Edits to a minibinder against the cation-independent mannose-6-phosphate receptor

The surface covered by the binder was a patch of strands and loops on an MRH domain of the human cation-independent mannose-6-phosphate receptor, where nonpolar side chains lay among polar groups. Every structure and effect on binding described here came from computation, not experiment.

Target: ELCSYTWEAVDTKNNVLYKINICGSVDIVQCGPSSAVCMHDLKTRTYHSVGDSVLRSATRSLLEFNTTVSCDQQGTNHRVQSSIAFLCGKTLGTPEFVTATECVHYFEWRTTAACKK

Starting binder, 72 residues: MSEKFEKFIEKNKLKAISILVLEFGVDFDDYLEEEELKEGSFITPEKVIKVLEKFEKKHPKDFEEFLKKIYQ

In silico complex, binder last:
Amino acid sequence: ELCSYTWEAVDTKNNVLYKINICGSVDIVQCGPSSAVCMHDLKTRTYHSVGDSVLRSATRSLLEFNTTVSCDQQGTNHRVQSSIAFLCGKTLGTPEFVTATECVHYFEWRTTAACKK
Amino acid sequence: MSEKFEKFIEKNKLKAISILVLEFGVDFDDYLEEEELKEGSFITPEKVIKVLEKFEKKHPKDFEEFLKKIYQ
């Protein structure tokens, strides 16, 4: 059921909309063909992939999506990433934006899919 | 595993990972050797196939359910 939708999360403070597909790619051409987390900056009206369909980590509580985009502000080889922390919840839920640094966009998702079997 | 199935998993890598993790409670850190975790910062199709082979061996009935879900 989590694979049946492209999900939305909003950073209301910065006027940013994220589209998230944890099972494939978001169908937004401006984020490229392999974007799992697509950022739509509503102020600049631009789109950027902040998580490609290539995972750095996959555990029951955490999916970490990488990109090829550099965020190397300090002269290191850091890349733009997205992190989705999964928590056991009573409903399917929706992803919620938590915070973002220069490199990493953090989401939290309370969902029945994250509960122990 | 067949070459055809492996190519299918390669094309559906993220879906396979997400189903394994979220529906079957697979933690890739538990299924992969320390050297496989160090070989890069990415979960490659080869790593997914290795995890699926171990998953089939350890939990064959759950593997059959996985197959039903990935082909939906």

The binder met this surface with its first helix and with loop residues. Each round applied edits to the running best.

1. The edit p.Ile43Tyr replaced a loop residue that touched target Ser57 and Ala58 and shared a backbone hydrogen bond with target Leu55. The result was likely a slightly better binder, and became the running best. Tyrosine lay against target Ala58 and hydrogen-bonded to its backbone, perhaps offsetting the lost bond.

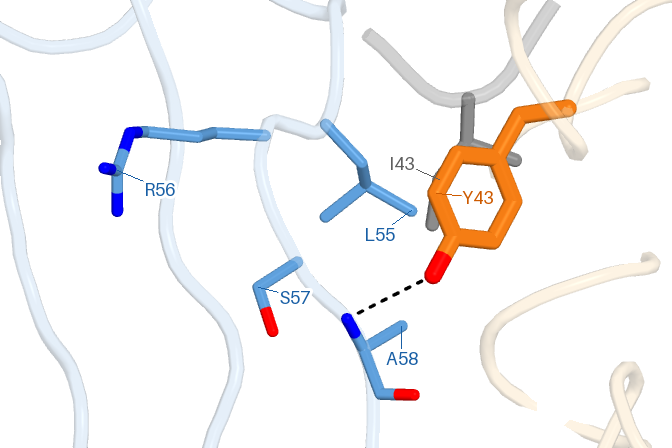
The p.Ile43Tyr site beside target Leu55 to Ala58, with the old side chain gray, the new one orange and target residues blue. Only one of the repeated predictions is pictured each time, with dashes for its possible hydrogen bonds; some don't hold up in repeat predictions, and the text doesn't count them.

2. The edits p.Val21Trp and p.Gly25Tyr changed a helix residue resting on target Ala58 and Thr59 and a loop residue grazing target Arg60. Together they greatly weakened predicted binding and were dropped. No reliable binding geometry emerged; crowding by the added rings was one possible cause.

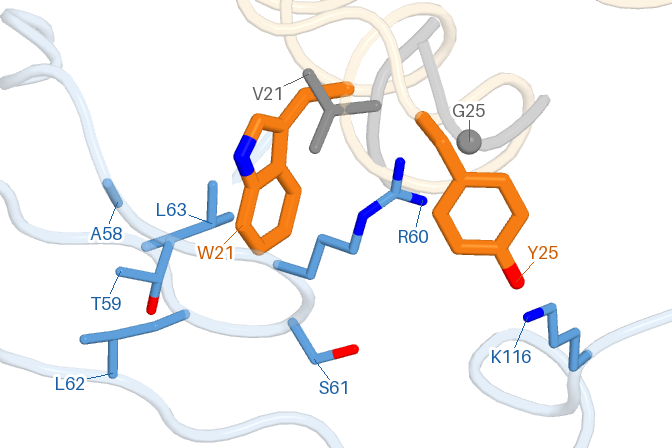
The p.Val21Trp and p.Gly25Tyr sites near target Ala58, Thr59 and Arg60.

3. The edit p.Ser41Ala altered a loop residue with no lasting target contact. Swapping it in left about an equally good predicted binder, and it was not kept. Alanine likewise made no stable contact.

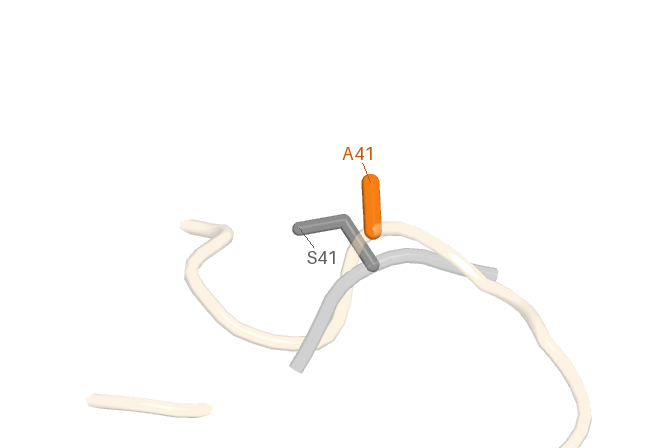
The p.Ser41Ala site, with no target residue close enough to draw.

4. The edits p.Phe24His and p.Gly40Asn changed a helix residue brushing target Arg60 and an unengaged loop residue. They rendered the modelled binder hardly more or less sticky, so the running best stood. Histidine held no contact and asparagine only skimmed target Arg56, suggesting that both positions were peripheral.

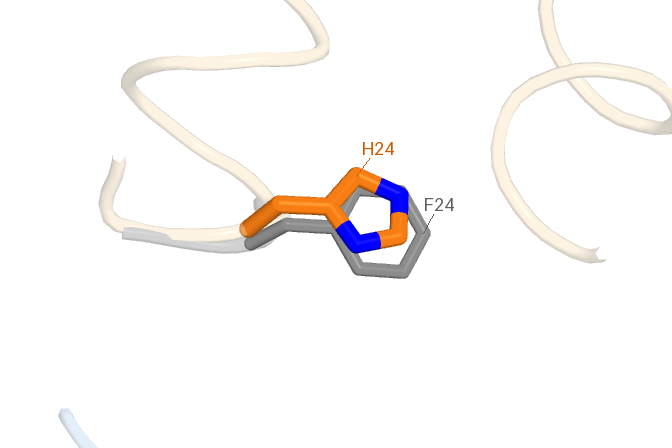
The p.Phe24His site, with no target residue in drawing range.

5. The edits p.Ser18Ile and p.Leu22Asn both lay in the helix. The serine had hydrogen-bonded to the backbone of target Ile22; the leucine had touched target Arg60 and Phe86. Modelling suggested that the pair greatly loosened binding, and it was discarded. No dependable complex remained. Extra bulk at binder position 18 or lost nonpolar contact at 22 could have been responsible.

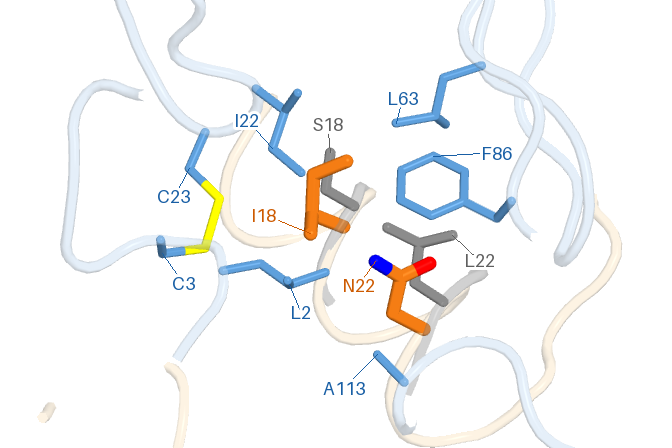
The p.Ser18Ile and p.Leu22Asn sites near target Ile22, Leu63 and Phe86.

6. The edits p.Leu14Val and p.Val21Thr replaced a helix leucine nestled among target Ile22, Cys23, Gly24, Ser53, Leu55 and Phe65, and the valine on target Ala58 and Thr59. This was likely a far poorer binder and was dropped. It could not be placed with confidence. Shortening one side chain and making the other polar may have undermined the hydrophobic face.

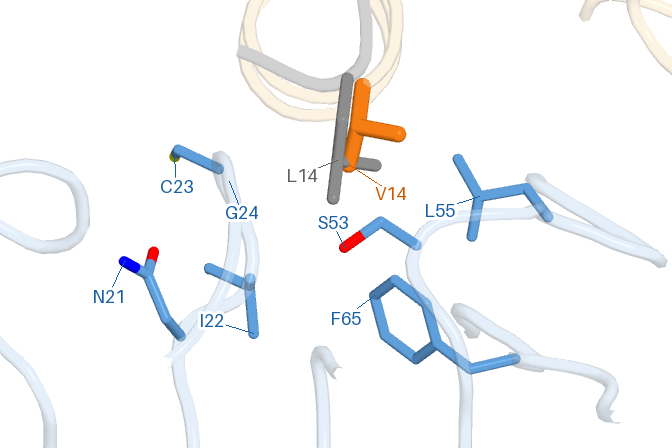
The p.Leu14Val site among target Ile22, Cys23, Leu55 and Phe65.

7. The edits p.Phe42Asp and p.Tyr43Ile replaced a loop phenylalanine, by then without firm contact, and the tyrosine on target Ala58. They strengthened predicted binding and were carried forward. Aspartate touched target Val54 and hydrogen-bonded to target Asn66, while isoleucine recovered its backbone bond to target Leu55. Only binder Asp42 now differed from the start, which pointed to a benefit from its polar contact.

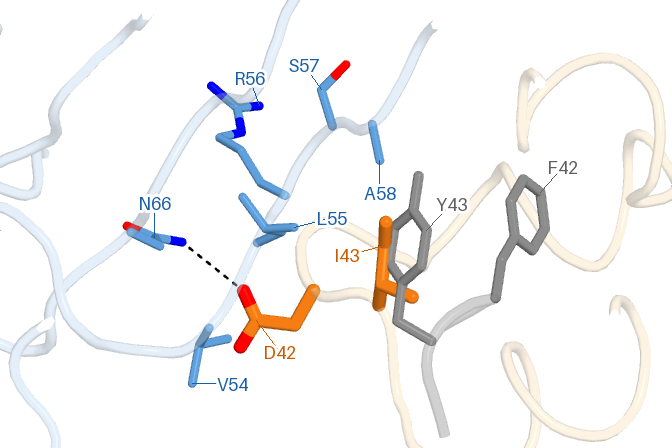
The p.Phe42Asp and p.Tyr43Ile sites beside target Val54 to Ala58 and Asn66.

8. The edits p.Gly25Asp and p.Asp42Met changed the glycine near target Arg60 and the aspartate bonded to target Asn66. Swapping them in left a weaker predicted binder, which was set aside. Binder Asp25 formed a salt bridge with target Arg60; methionine still touched target Val54 but lacked the hydrogen bond. That loss may have outweighed the bridge, although helix contacts also shifted.

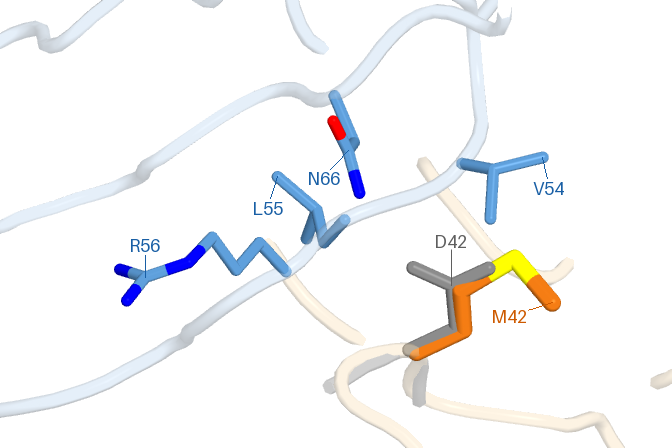
The p.Asp42Met site near target Val54 and Asn66.

9. The edit p.Phe24His, now alone, replaced a helix residue with no persistent target contact. It rendered the modelled binder about as sticky as before and was not retained. Histidine scarcely reached target Arg60 and Lys117, consistent with a position outside the interface core.

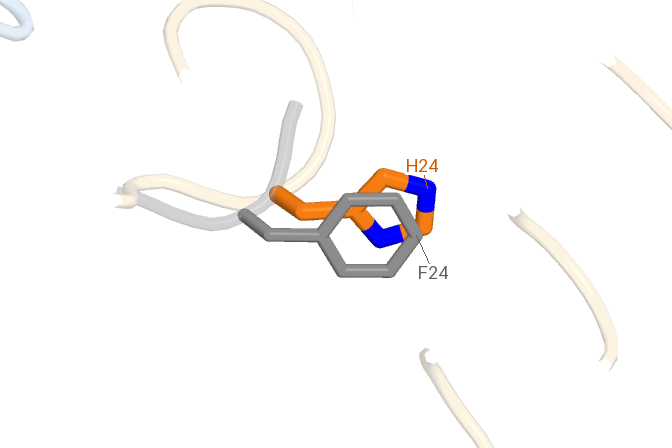
The p.Phe24His site, with no target residue near enough to show.

10. The edits p.Ile17Tyr and p.Ser18Leu changed helix neighbours, one resting on target Leu55 and the other bonded to the backbone of target Ile22. Computation suggested much looser binding, and both were dropped. No credible arrangement was found, possibly because larger side chains kept the helix from seating.

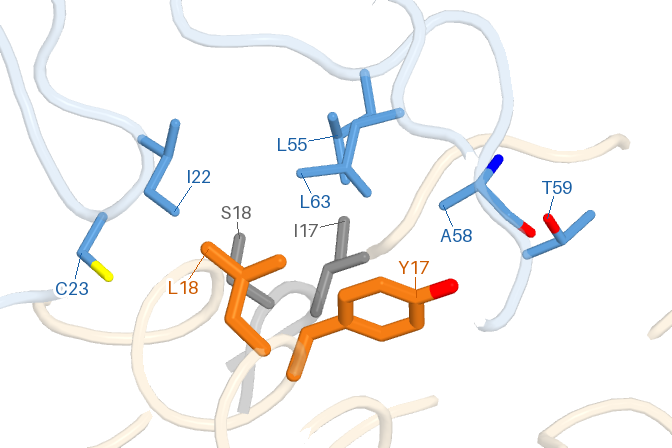
The p.Ile17Tyr and p.Ser18Leu sites near target Ile22, Leu55 and Leu63.

11. The edit p.Ser41Ala recurred, with the serine now grazing target Leu55 and Arg56. The variant was likely on par with the running best, which stayed. Alanine only brushed target Arg56, so the hydroxyl apparently contributed little.

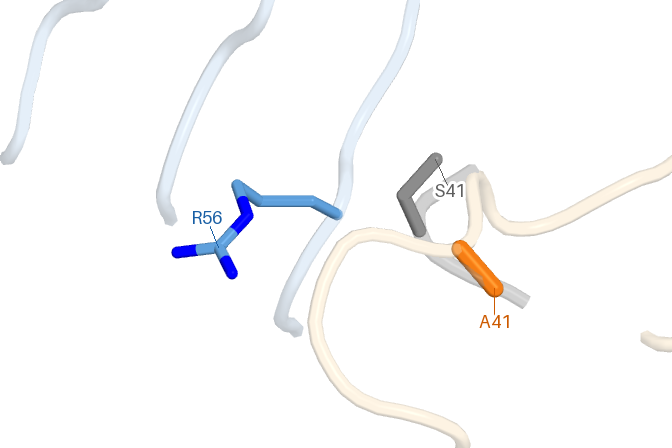
The p.Ser41Ala site beside target Arg56.

12. The edit p.Asp42Pro removed the loop carboxylate bonded to target Asn66, from a residue also touching target Val54. It weakened computed binding and was rejected. Proline made only faint contact with target Val54 and Leu55. Its ring could not supply the hydrogen bond and may also have constrained the loop.

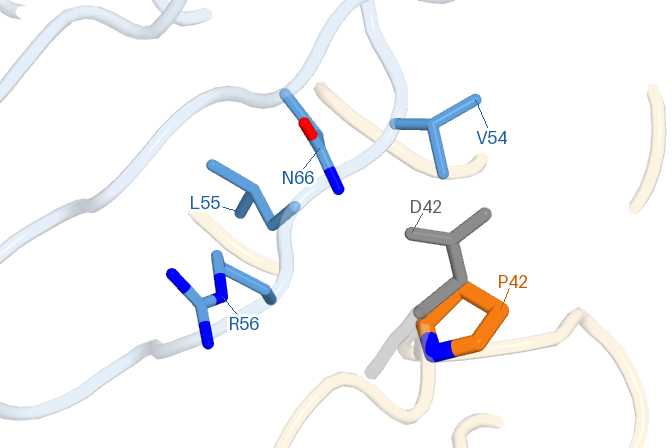
The p.Asp42Pro site near target Val54, Leu55 and Asn66.

13. The edits p.Lys15Arg and p.Asp27Glu changed a helix residue held against target Cys23 and a loop residue touching target Thr59 and bonded to the backbone of target Arg60. The swaps left a weaker predicted binder and were not kept. Arginine preserved the lysine's contacts, but glutamate lost the hydrogen bond, and binder Phe28 parted from target Ala58. The longer acid may have displaced the loop, though it was not tested alone.

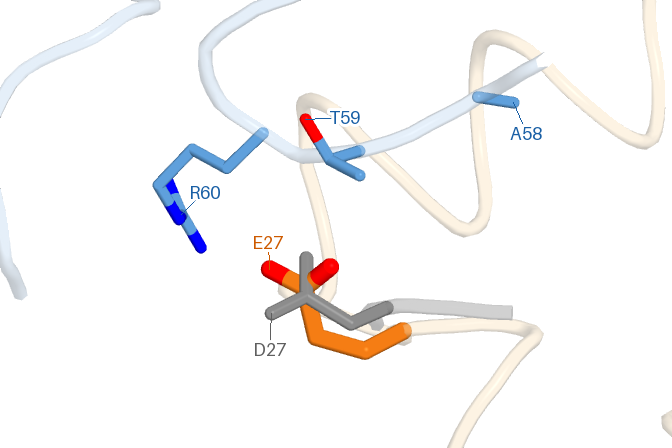
The p.Asp27Glu site beside target Ala58, Thr59 and Arg60.

14. The edit p.Gly25Glu added a side chain where the loop just reached target Arg60. It left the modelled binder roughly as sticky, and glycine stayed. Glutamate lay against that arginine and formed a salt bridge, whose value may have been offset by the cost of shedding water.

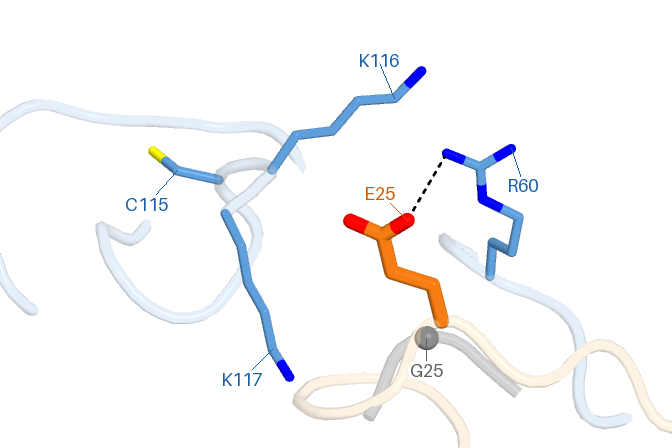
The p.Gly25Glu site near target Arg60, Lys116 and Lys117.

15. The edits p.Glu23Arg and p.Asp42Pro replaced a helix glutamate skimming target Glu1 and Lys117, and the aspartate at target Val54 and Asn66. The modelled complex suggested looser binding, so neither was retained. Arginine put a positive charge beside target Lys117, and proline again forfeited the hydrogen bond. Since proline alone had been unfavorable, any cost of repulsion remained uncertain.

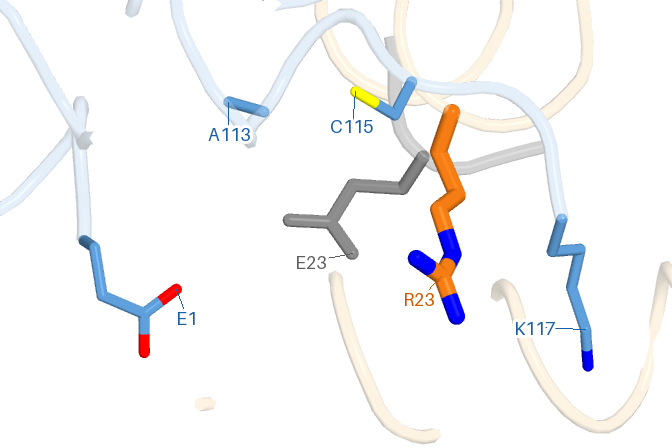
The p.Glu23Arg site near target Glu1 and Lys117.

16. The edits p.Ser18Val and p.Ile43Trp replaced the serine bonded to target Ile22 and the isoleucine lying along target Leu55 to Ala58. The result was likely a better binder, and became the running best. Valine fitted against target Ile22, Cys23 and Leu63, while tryptophan covered target Leu55, Ser57 and Ala58. Both positions gave up hydrogen bonds, so improved nonpolar packing plausibly explained the joint gain.

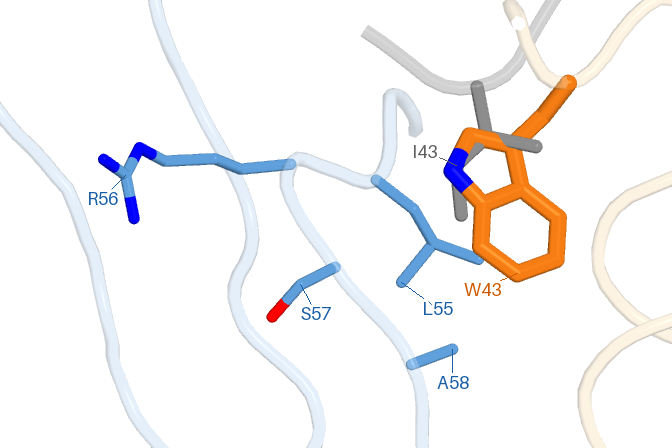
The p.Ile43Trp site beside target Leu55 to Ala58.

17. The edits p.Ile19Trp and p.Glu23Asn changed helix residues, the first touching target Cys3 and the second grazing target Glu1 and Arg60. They sharply weakened predicted binding and were discarded. With no trustworthy structure to inspect, crowding by tryptophan remained a conjecture.

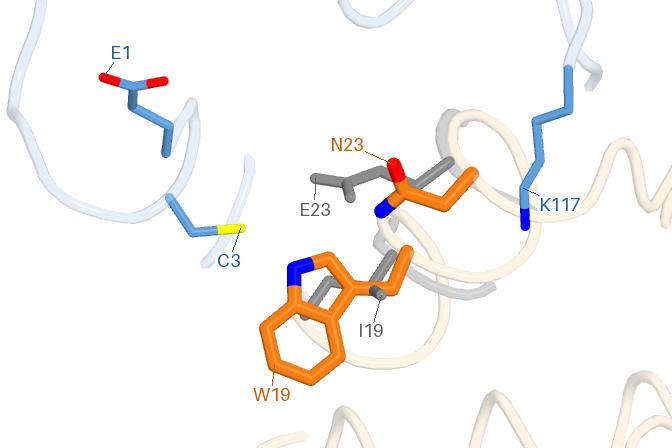
The p.Ile19Trp and p.Glu23Asn sites near target Glu1, Cys3 and Lys117.

18. The edits p.Glu10Arg and p.Trp43Ile replaced an unengaged helix residue and the tryptophan on target Leu55, Ser57 and Ala58. Swapping them in left about an equally good predicted binder, and the running best stood. Arginine found no stable partner, while isoleucine restored the backbone bond to target Leu55. This hinted that binder Val18 mattered more than tryptophan in round 16.

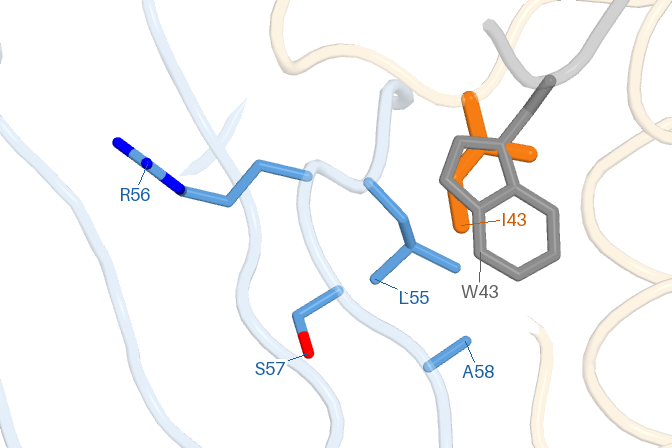
The p.Trp43Ile site beside target Leu55 to Ala58.

The overall best came from round 16 and carried p.Ser18Val, p.Phe42Asp and p.Ile43Trp. It was predicted to bind far better than the start, with moderate confidence in the modelled interface.

Final binder: MSEKFEKFIEKNKLKAIVILVLEFGVDFDDYLEEEELKEGSDWTPEKVIKVLEKFEKKHPKDFEEFLKKIYQ

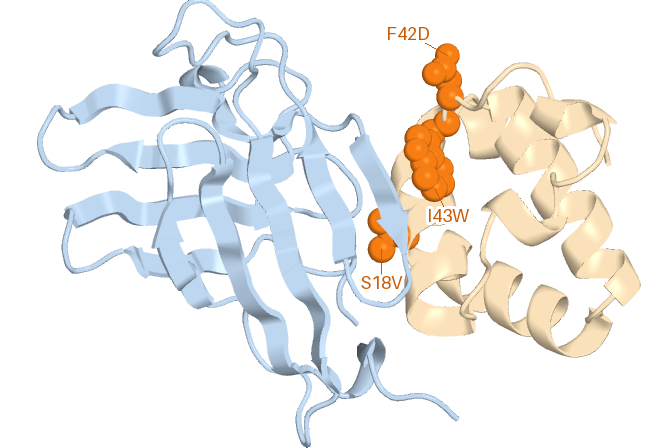
The final complex, with the target pale blue, the binder pale orange and side chains differing from the start as orange spheres.

The predictions favored a largely nonpolar helix face. Binder Leu14, Ile17 and Val18 covered the patch around target Ile22, Leu55, Leu63 and Phe65. Binder Lys15 and Ile19 met target Cys3, binder Val21 met target Ala58 and Thr59, and binder Leu22 reached target Arg60 and Phe86. In the binder's loops, isoleucine or tryptophan served at position 43, and Asp27 seemed worth preserving. Aspartate fared best at 42, although its bond to target Asn66 was not among the final model's main contacts.

Edits at binder positions 24 and 41, or a salt bridge from 25, offered little. The predictions disfavored proline at 42 and, most strongly, paired edits that put bulky residues on the helix face or made its nonpolar side chains shorter or more polar.